# Mutations in a minibinder designed against a bacterial ester cyclase

The target is a bacterial ester cyclase.

Target sequence: MAADQHEALIRAYIDEVFNGHRVKALEKYWDEDLTSHWLGMETIHGLPAWRAAMEGFFAAFPDAAYTLDDMFFAGDRGVWRGHWQATQQGDWQGIAASGRNVTWTVIIIGRFAGGKLREDWVELDRLGLFQQLGCIPTGS

Starting binder sequence: SELRELYDQLAAARNDPEEAVELLMKIIAAIFAEFPPSDETQELAIMAGKLIRQYRDGDLDDGDFDEFMRRLEALINS

A model of the two together, with the target as the first chain:
């Protein structure tokens, strides 16, 4: 029961926000007091900060398109995996606009409360992405 | 436990990329269902994501797989 509702919520979230770029719609999917964890980056707290981060992302990657690859939901947790395709048209994360076309995979683990996302953990190949953007040499 | 069972299934499916990817997704969900969030659970999720990418690219790194399994087993036994 809850897993079906959570899957429907995430599919709508992907359609409206990830691919529709409708950042104003975030409050439909997220608790106001949300926490979003990004390994190696600052944790984002609260809907205003999350909205600003998403606005910054889509401003830098105005053609960003997401393809959902896999999902799994059980209890108050969900996992979805997919990949982005985008062209960097603006400055992002301290990286000057490169004009490069990039693709990267991301895994998101979400925790649901009250029918919305309350917390997530965003796991991506940051090194590979930044290498495609031309800003990090191949490291070991 | 469910996580031990998934661990054994992944070990057996190492050379079946489609099954391994499905199992890795289930393992991520099971880790976050069975253990409180920690640096280790997050690192395991990153490692699992890297393995999923390697399987999809047809370029599994045996060292990465072995390290993931070792750390996952350590978590299970904690």
């Amino acid at each position: 029961m809850a897993a079906d509702q959570h899957e429907a919520l995430i599919r709508a979230y992907i359609d409206e926000v990830f691919n529709g770029h409708r950042v104003k719609a975030l409050e439909k999917y997220w608790d106001e007091d949300l926490t979003s964890h990004w390994l190696g980056m600052e944790t984002i707290h609260g809907l205003p900060a999350w909205r600003a981060a998403m606005e910054g992302f889509f401003a830098a990657f105005p053609d960003a398109a997401y393809t959902l690859d896999d999902m799994f939901f059980a209890g108050d947790r969900g996992v979805w995996r997919g990949h982005w395709q985008a062209t960097q048209q603006g400055d992002w994360q301290g990286i000057a606009a490169s004009g490069r076309n990039v693709t990267w995979t991301v895994i998101i683990i979400g925790r649901f409360a009250g029918g919305k996302l309350r917390e997530d953990w965003v796991e991506l190949d940051r090194l590979g992405l930044f290498q495609q953007l031309g800003c990090i040499p191949t490291g070991s | 436990s469910e996580l031990r069972e998934l661990y054994d299934q992944l070990a057996a499916a190492r050379n079946d990329p489609e099954e391994a990817v499905e199992l890795l997704m289930k393992i991520i969900a099971a880790i976050f269902a069975e253990f409180p969030p920690s640096d280790e659970t997050q690192e395991l999720a990153i490692m699992a994501g890297k393995l999923i990418r390697q399987y999809r690219d047809g370029d599994l790194d045996d060292g990465d797989f072995d390290e993931f399994m070792r750390r996952l087993e350590a978590l299970i036994n904690s």

All structures and effects described here are computed, not measured, and each effect comes from comparing predicted interfaces.

## I28E

With I28E in place, predicted binding falls relative to the starting design, which remains the incumbent. The mutation replaces a hydrophobic side chain in the binder's second helix with a carboxylate. Neither sequence docks in a reliable orientation, so the comparison is tentative and cannot be traced to any contact.

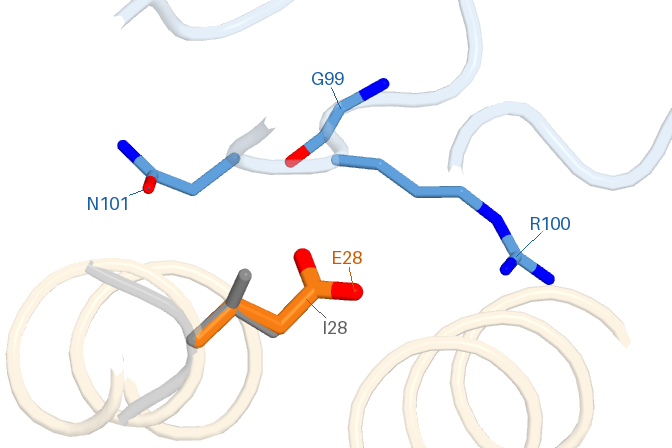
I28E is shown near target Gly99, Arg100 and Asn101 with the old binder laid onto the new pose; in all close-ups the old side chain is gray, the new one orange and the target's residues blue. These views use one predicted model apiece and draw its polar contacts as dashes; the text counts only contacts that most of the models share.

## F32A

Per the model, F32A probably lowers affinity for the target, and it is not kept. It trims an aromatic side chain in the second helix to a methyl group. This removes nonpolar surface, but with the binder's placement uncertain in both models, no lost interaction can be identified.

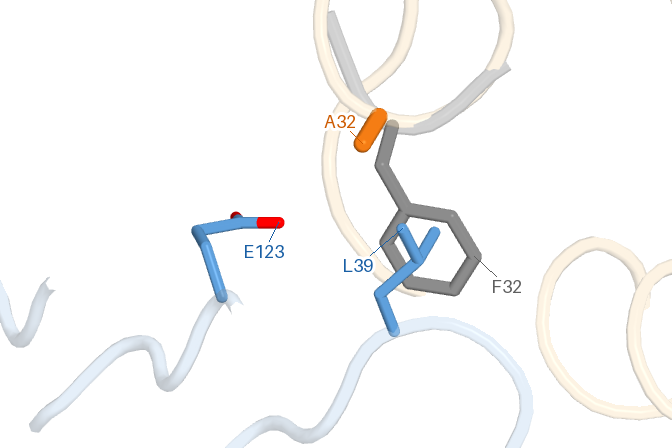
F32A is shown near target Leu39 and Glu123, with the old binder laid onto the new pose.

## P37E

The predicted effect of P37E on affinity is detrimental. Glutamate adds charge and backbone freedom to the loop between the binder's second and third helices. The docking is still unresolved and offers no explanation, and the starting design stays the incumbent.

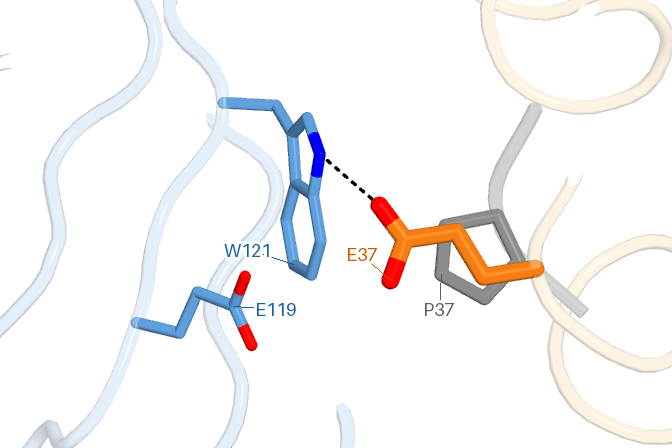
P37E is shown with target Glu119 and Trp121.

## F32L

For F32L, computed binding to the target is lower, so the binder retains Phe32. Leucine preserves hydrophobic character but is smaller and lacks the flat ring. Nonpolar character alone may be insufficient here, although neither complex is modelled well enough to establish this.

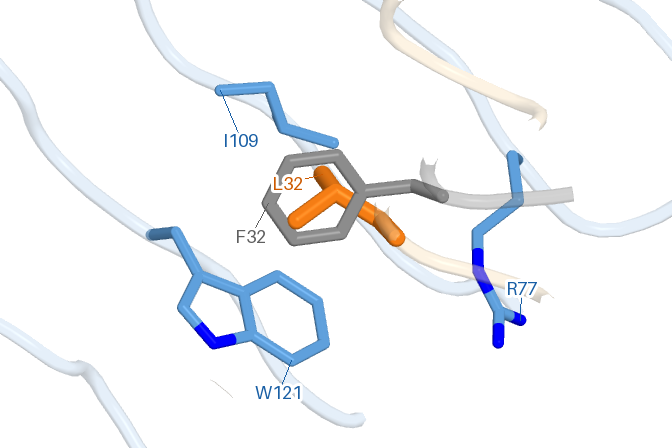
F32L is shown with target Arg77, Ile109 and Trp121.

## M25L

With M25L in place, modelled binding drops, and the variant is set aside. A flexible, unbranched side chain in the second helix becomes a branched one of similar size. The binder again has no dependable position on the target, leaving the cause unknown.

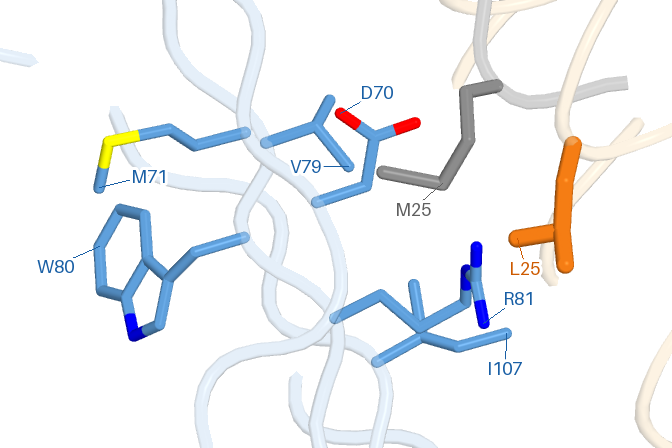
M25L is shown with target Asp70, Met71, Val79, Trp80, Arg81 and Ile107.

## P36E/G49A/R56Q

Per the model, P36E/G49A/R56Q probably boosts affinity by a wide margin, and this variant becomes the incumbent. The binder now adopts a well-defined position against the target's strands. In its third helix, Ala49 rests against target Ile107 and Glu123, while Gln56 touches target Thr105 and forms a hydrogen bond with it. Glu36, in the preceding loop, makes no persistent contact with the target.

Alanine favors a helix more than glycine does and supplies a small packing surface, and glutamine offers a neutral partner for a threonine hydroxyl. Both are plausible contributions, but this variant alone cannot divide the gain among its mutations.

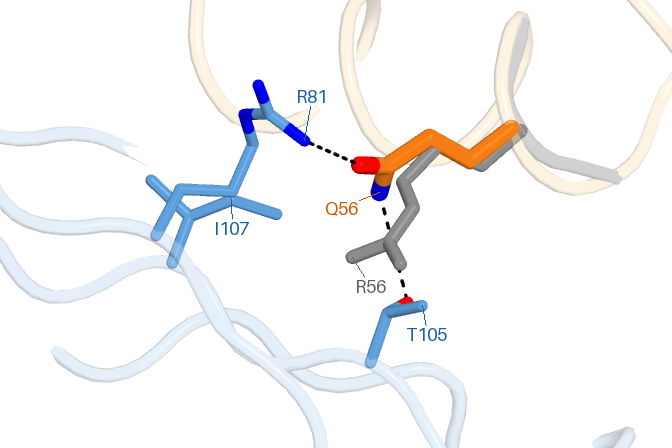
R56Q is shown with target Arg81, Thr105 and Ile107, with the old binder laid onto the new pose.

## F32N

The expected effect of F32N on affinity is strongly detrimental, and it is discarded. In the incumbent, binder Phe32 lies against Arg77 and Ile109 on the target's strands. With asparagine, the complex loses its defined arrangement. A short polar amide is presumably a poor substitute for a ring that can cover both an isoleucine and the flank of an arginine.

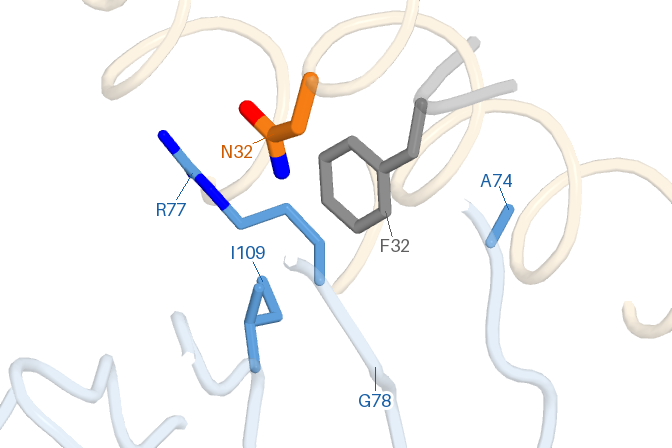
F32N is shown with target Ala74, Arg77, Gly78 and Ile109.

## K26E/Q42F/D57N

For K26E/Q42F/D57N, predicted binding is much lower, and none of these mutations is carried forward. In the second helix, binder Lys26 leans on target Phe72, whereas Glu26 has no lasting contact. In the third, binder Gln42 forms a hydrogen bond with target Arg77 and touches Trp121; Phe42 touches both but cannot make that bond. Binder Asn57 removes the like-charge pairing of Asp57 with target Asp125, yet only grazes that residue.

Contacts also disappear elsewhere: binder Val21 with target Arg81, binder Phe32 with target Ile109, and binder Ile46 with target Leu39. The interface appears to loosen broadly, and no single mutation can be held responsible.

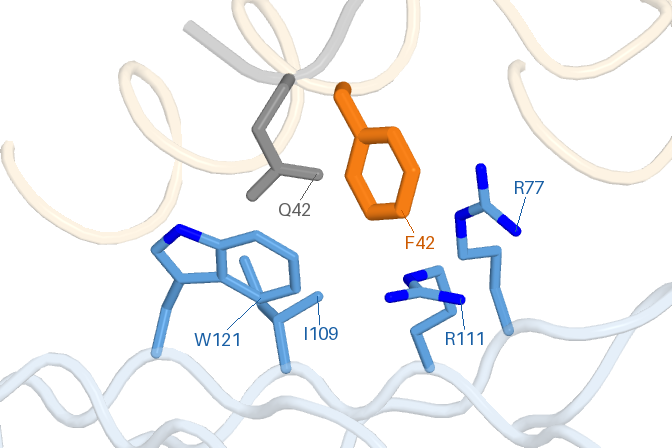
Q42F is shown with target Arg77, Ile109, Arg111 and Trp121.

## F32K

With F32K in place, predicted binding falls sharply, and the incumbent is unchanged. The contacts of binder Phe32 with target Arg77 and Ile109 give way to an uncertain docking. Lysine could be repelled by Arg77, but charge cannot explain why alanine, leucine and asparagine also fare worse than phenylalanine. The simpler inference is that this position needs a broad aromatic surface.

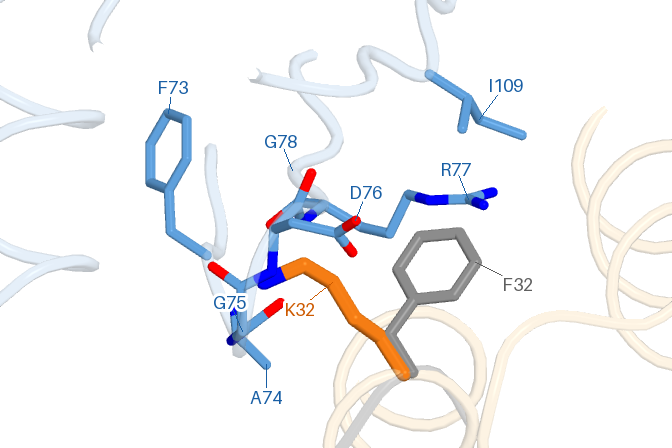
F32K is shown near target Phe73, Ala74, Arg77 and Ile109, with the variant laid onto the earlier design's pose.

## R53K

Per the model, R53K probably weakens affinity greatly, so it is not adopted. Arg53, in the binder's third helix, lies against target Glu123, Leu124 and Asp125 and forms a salt bridge with Glu123. Lysine touches the same residues and carries the same charge, but the salt bridge is absent. The longer reach and multiple hydrogen-bond donors of arginine likely suit this carboxylate better.

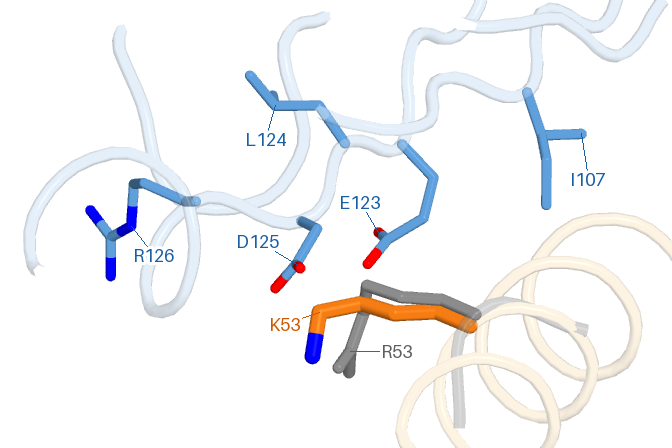
R53K is shown with target Ile107, Glu123, Leu124, Asp125 and Arg126.

## A49G

The computed effect of A49G on affinity is severely detrimental, and the binder keeps Ala49. This reversion removes the methyl group that meets target Ile107 and Glu123, and the binder no longer docks reliably. It also isolates one part of P36E/G49A/R56Q: Glu36 and Gln56 do not sustain the gain without Ala49. Lost packing, a less stable helix or both could be the cause.

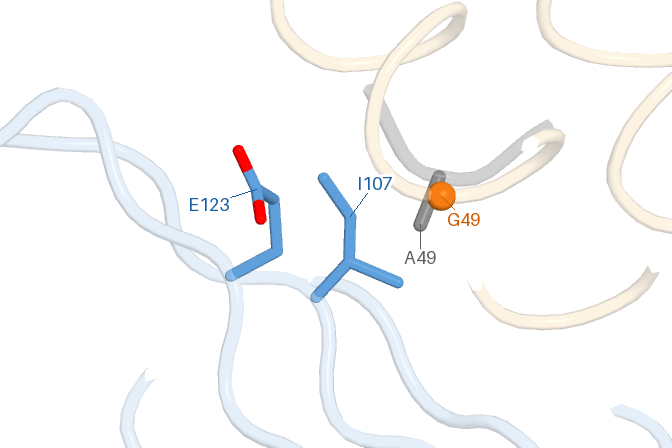
A49G is shown with target Ile107 and Glu123.

## A45N

For A45N, modelled binding to the target is far lower, and the mutation is dropped. Binder Ala45, a helical turn before Ala49, only brushes target Ile109, yet asparagine leaves the complex without a settled orientation. The larger polar group may crowd a nonpolar surface, and asparagine is also a poorer helix former. A light contact evidently need not mark a tolerant position.

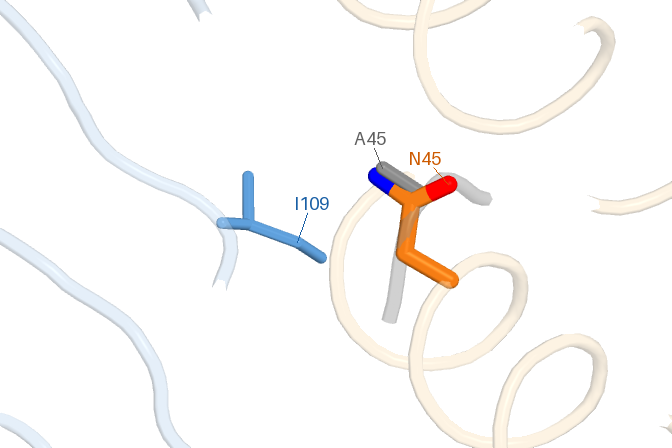
A45N is shown with target Ile109.

## K26R

With K26R in place, predicted binding rises, and the variant becomes the incumbent. Both lysine and arginine at this second-helix position rest on target Phe72, so the contacts do not directly explain the gain. The flat guanidinium group may fit the aromatic ring better while preserving the positive charge.

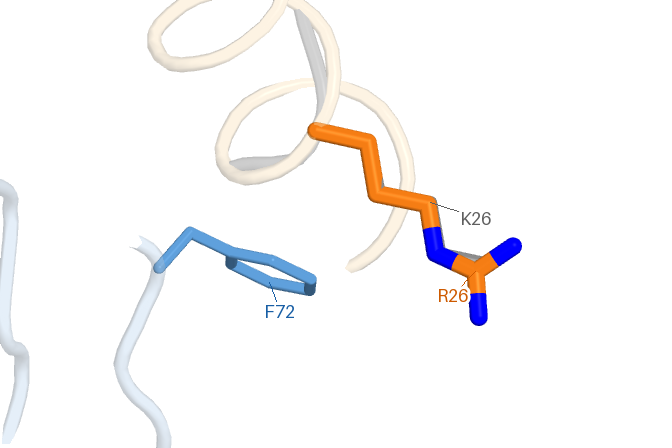
K26R is shown with target Phe72.

## R53K on the K26R background

Per the model, R53K probably lowers affinity substantially in this background too, and Arg53 stays. Binder Lys53 again remains beside target Glu123, Leu124 and Asp125 without forming the salt bridge to Glu123. The repeat supports the inference that side-chain geometry matters here as well as charge.

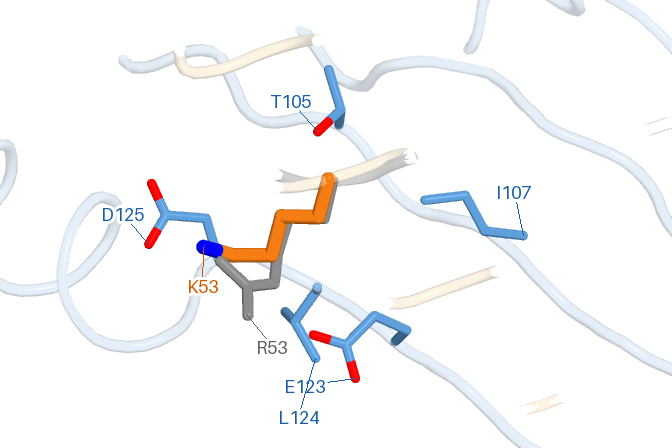
R53K is shown with target Thr105, Ile107, Glu123, Leu124 and Asp125.

## A49Y

The predicted effect of A49Y on affinity is highly detrimental, and the incumbent stands. Where binder Ala49 fits against target Ile107 and Glu123, tyrosine yields no trustworthy complex. Its ring is probably too bulky for the space between the helix and the target's strands. Together with A49G, this suggests a narrow size window in which a methyl group fits.

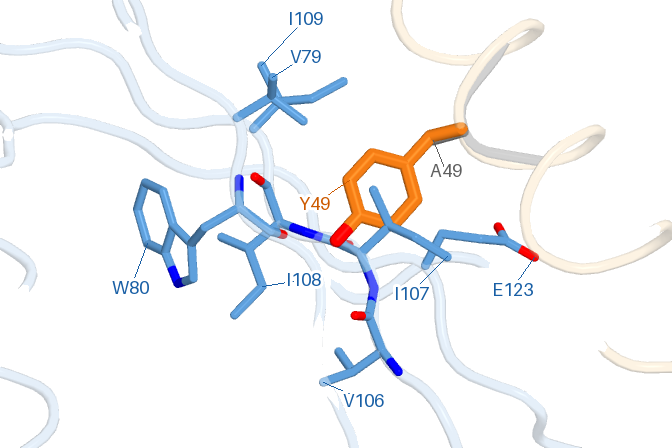
A49Y is shown near target Val79, Ile107, Ile109 and Glu123, with the variant laid onto the earlier design's pose.

## E19R

For E19R, computed binding to the target is higher, and this variant takes over as the incumbent. Neither glutamate nor arginine at this second-helix position maintains contact with the target. The new model has binder Asp57 touching target Asp125, but that distant change does not account for the gain. An indirect effect, such as making the acidic binder less negative, is possible but unproven.

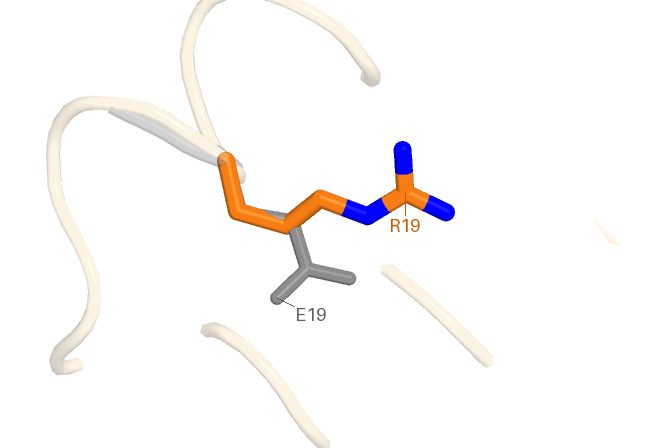
E19R is shown alone, as no target residue is close enough to be drawn.

## D57R

With D57R in place, predicted binding increases, and the mutation is kept. Binder Asp57, at the end of the third helix, places a negative charge beside Asp125 in a target loop. Arg57 forms a salt bridge with that aspartate and also reaches Leu127 in a target helix. A hydrogen bond between binder Gln56 and target Arg81 is lost, but turning repulsion into attraction apparently outweighs it. The earlier D57N only neutralized the charge and came with other mutations, so it gives no clean comparison.

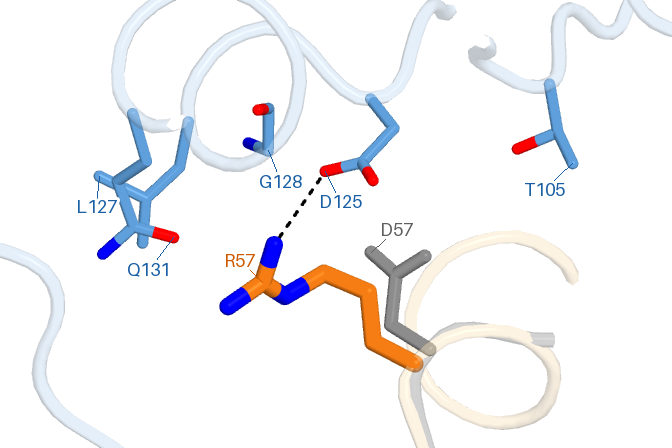
D57R is shown with target Thr105, Asp125, Leu127, Gly128 and Gln131.

## Final design

The best design overall carries E19R/K26R/P36E/G49A/R56Q/D57R. It is predicted to bind far better than the starting design, and its interface is modelled with confidence.

Final binder sequence: SELRELYDQLAAARNDPERAVELLMRIIAAIFAEFEPSDETQELAIMAAKLIRQYQRGDLDDGDFDEFMRRLEALINS

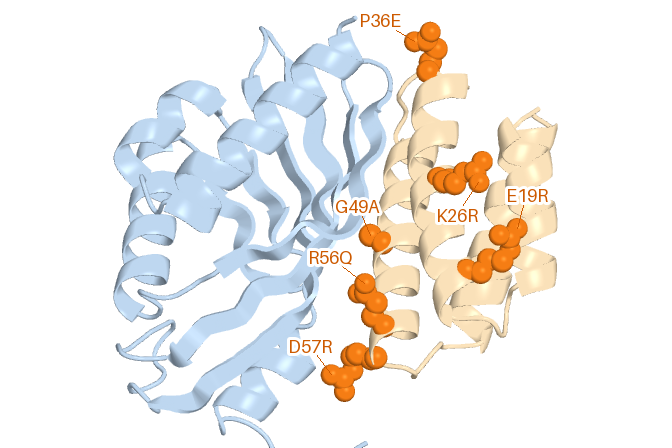
The whole final complex is shown with the target in pale blue, the binder in pale orange and the side chains that differ from the start as orange spheres.

## What the predictions favor

The predictions favor two helices laid across the target's strands, with nonpolar packing flanked by polar contacts. On the binder's second helix, Phe32 covers target Arg77 and Ile109 and is preferred to every replacement tried. Binder Met25 spans target Asp70, Phe72, Val79, Trp80 and Arg81, with binder Val21, Ile28 and Ala29 adding nonpolar contacts nearby. At position 26, arginine is preferred to lysine against target Phe72.

On the third helix, the models favor alanine at positions 45 and 49, facing target Ile109 and Ile107. Binder Ile46 meets target Leu39 and Trp121, and binder Ile52 meets target Ile107, although neither position was varied. Binder Gln42 and Gln56 supply hydrogen bonds to target Arg77 and Thr105, but neither was tested alone. The acidic target residues Glu123 and Asp125 are best served by binder arginines at positions 53 and 57. Away from the interface, Arg19 is favored for reasons that remain unclear.

The predictions argue against removing the ring at position 32, placing asparagine at 45, using glycine or a bulky residue at 49, substituting lysine at 53, or leaving a negative charge at 57 beside target Asp125.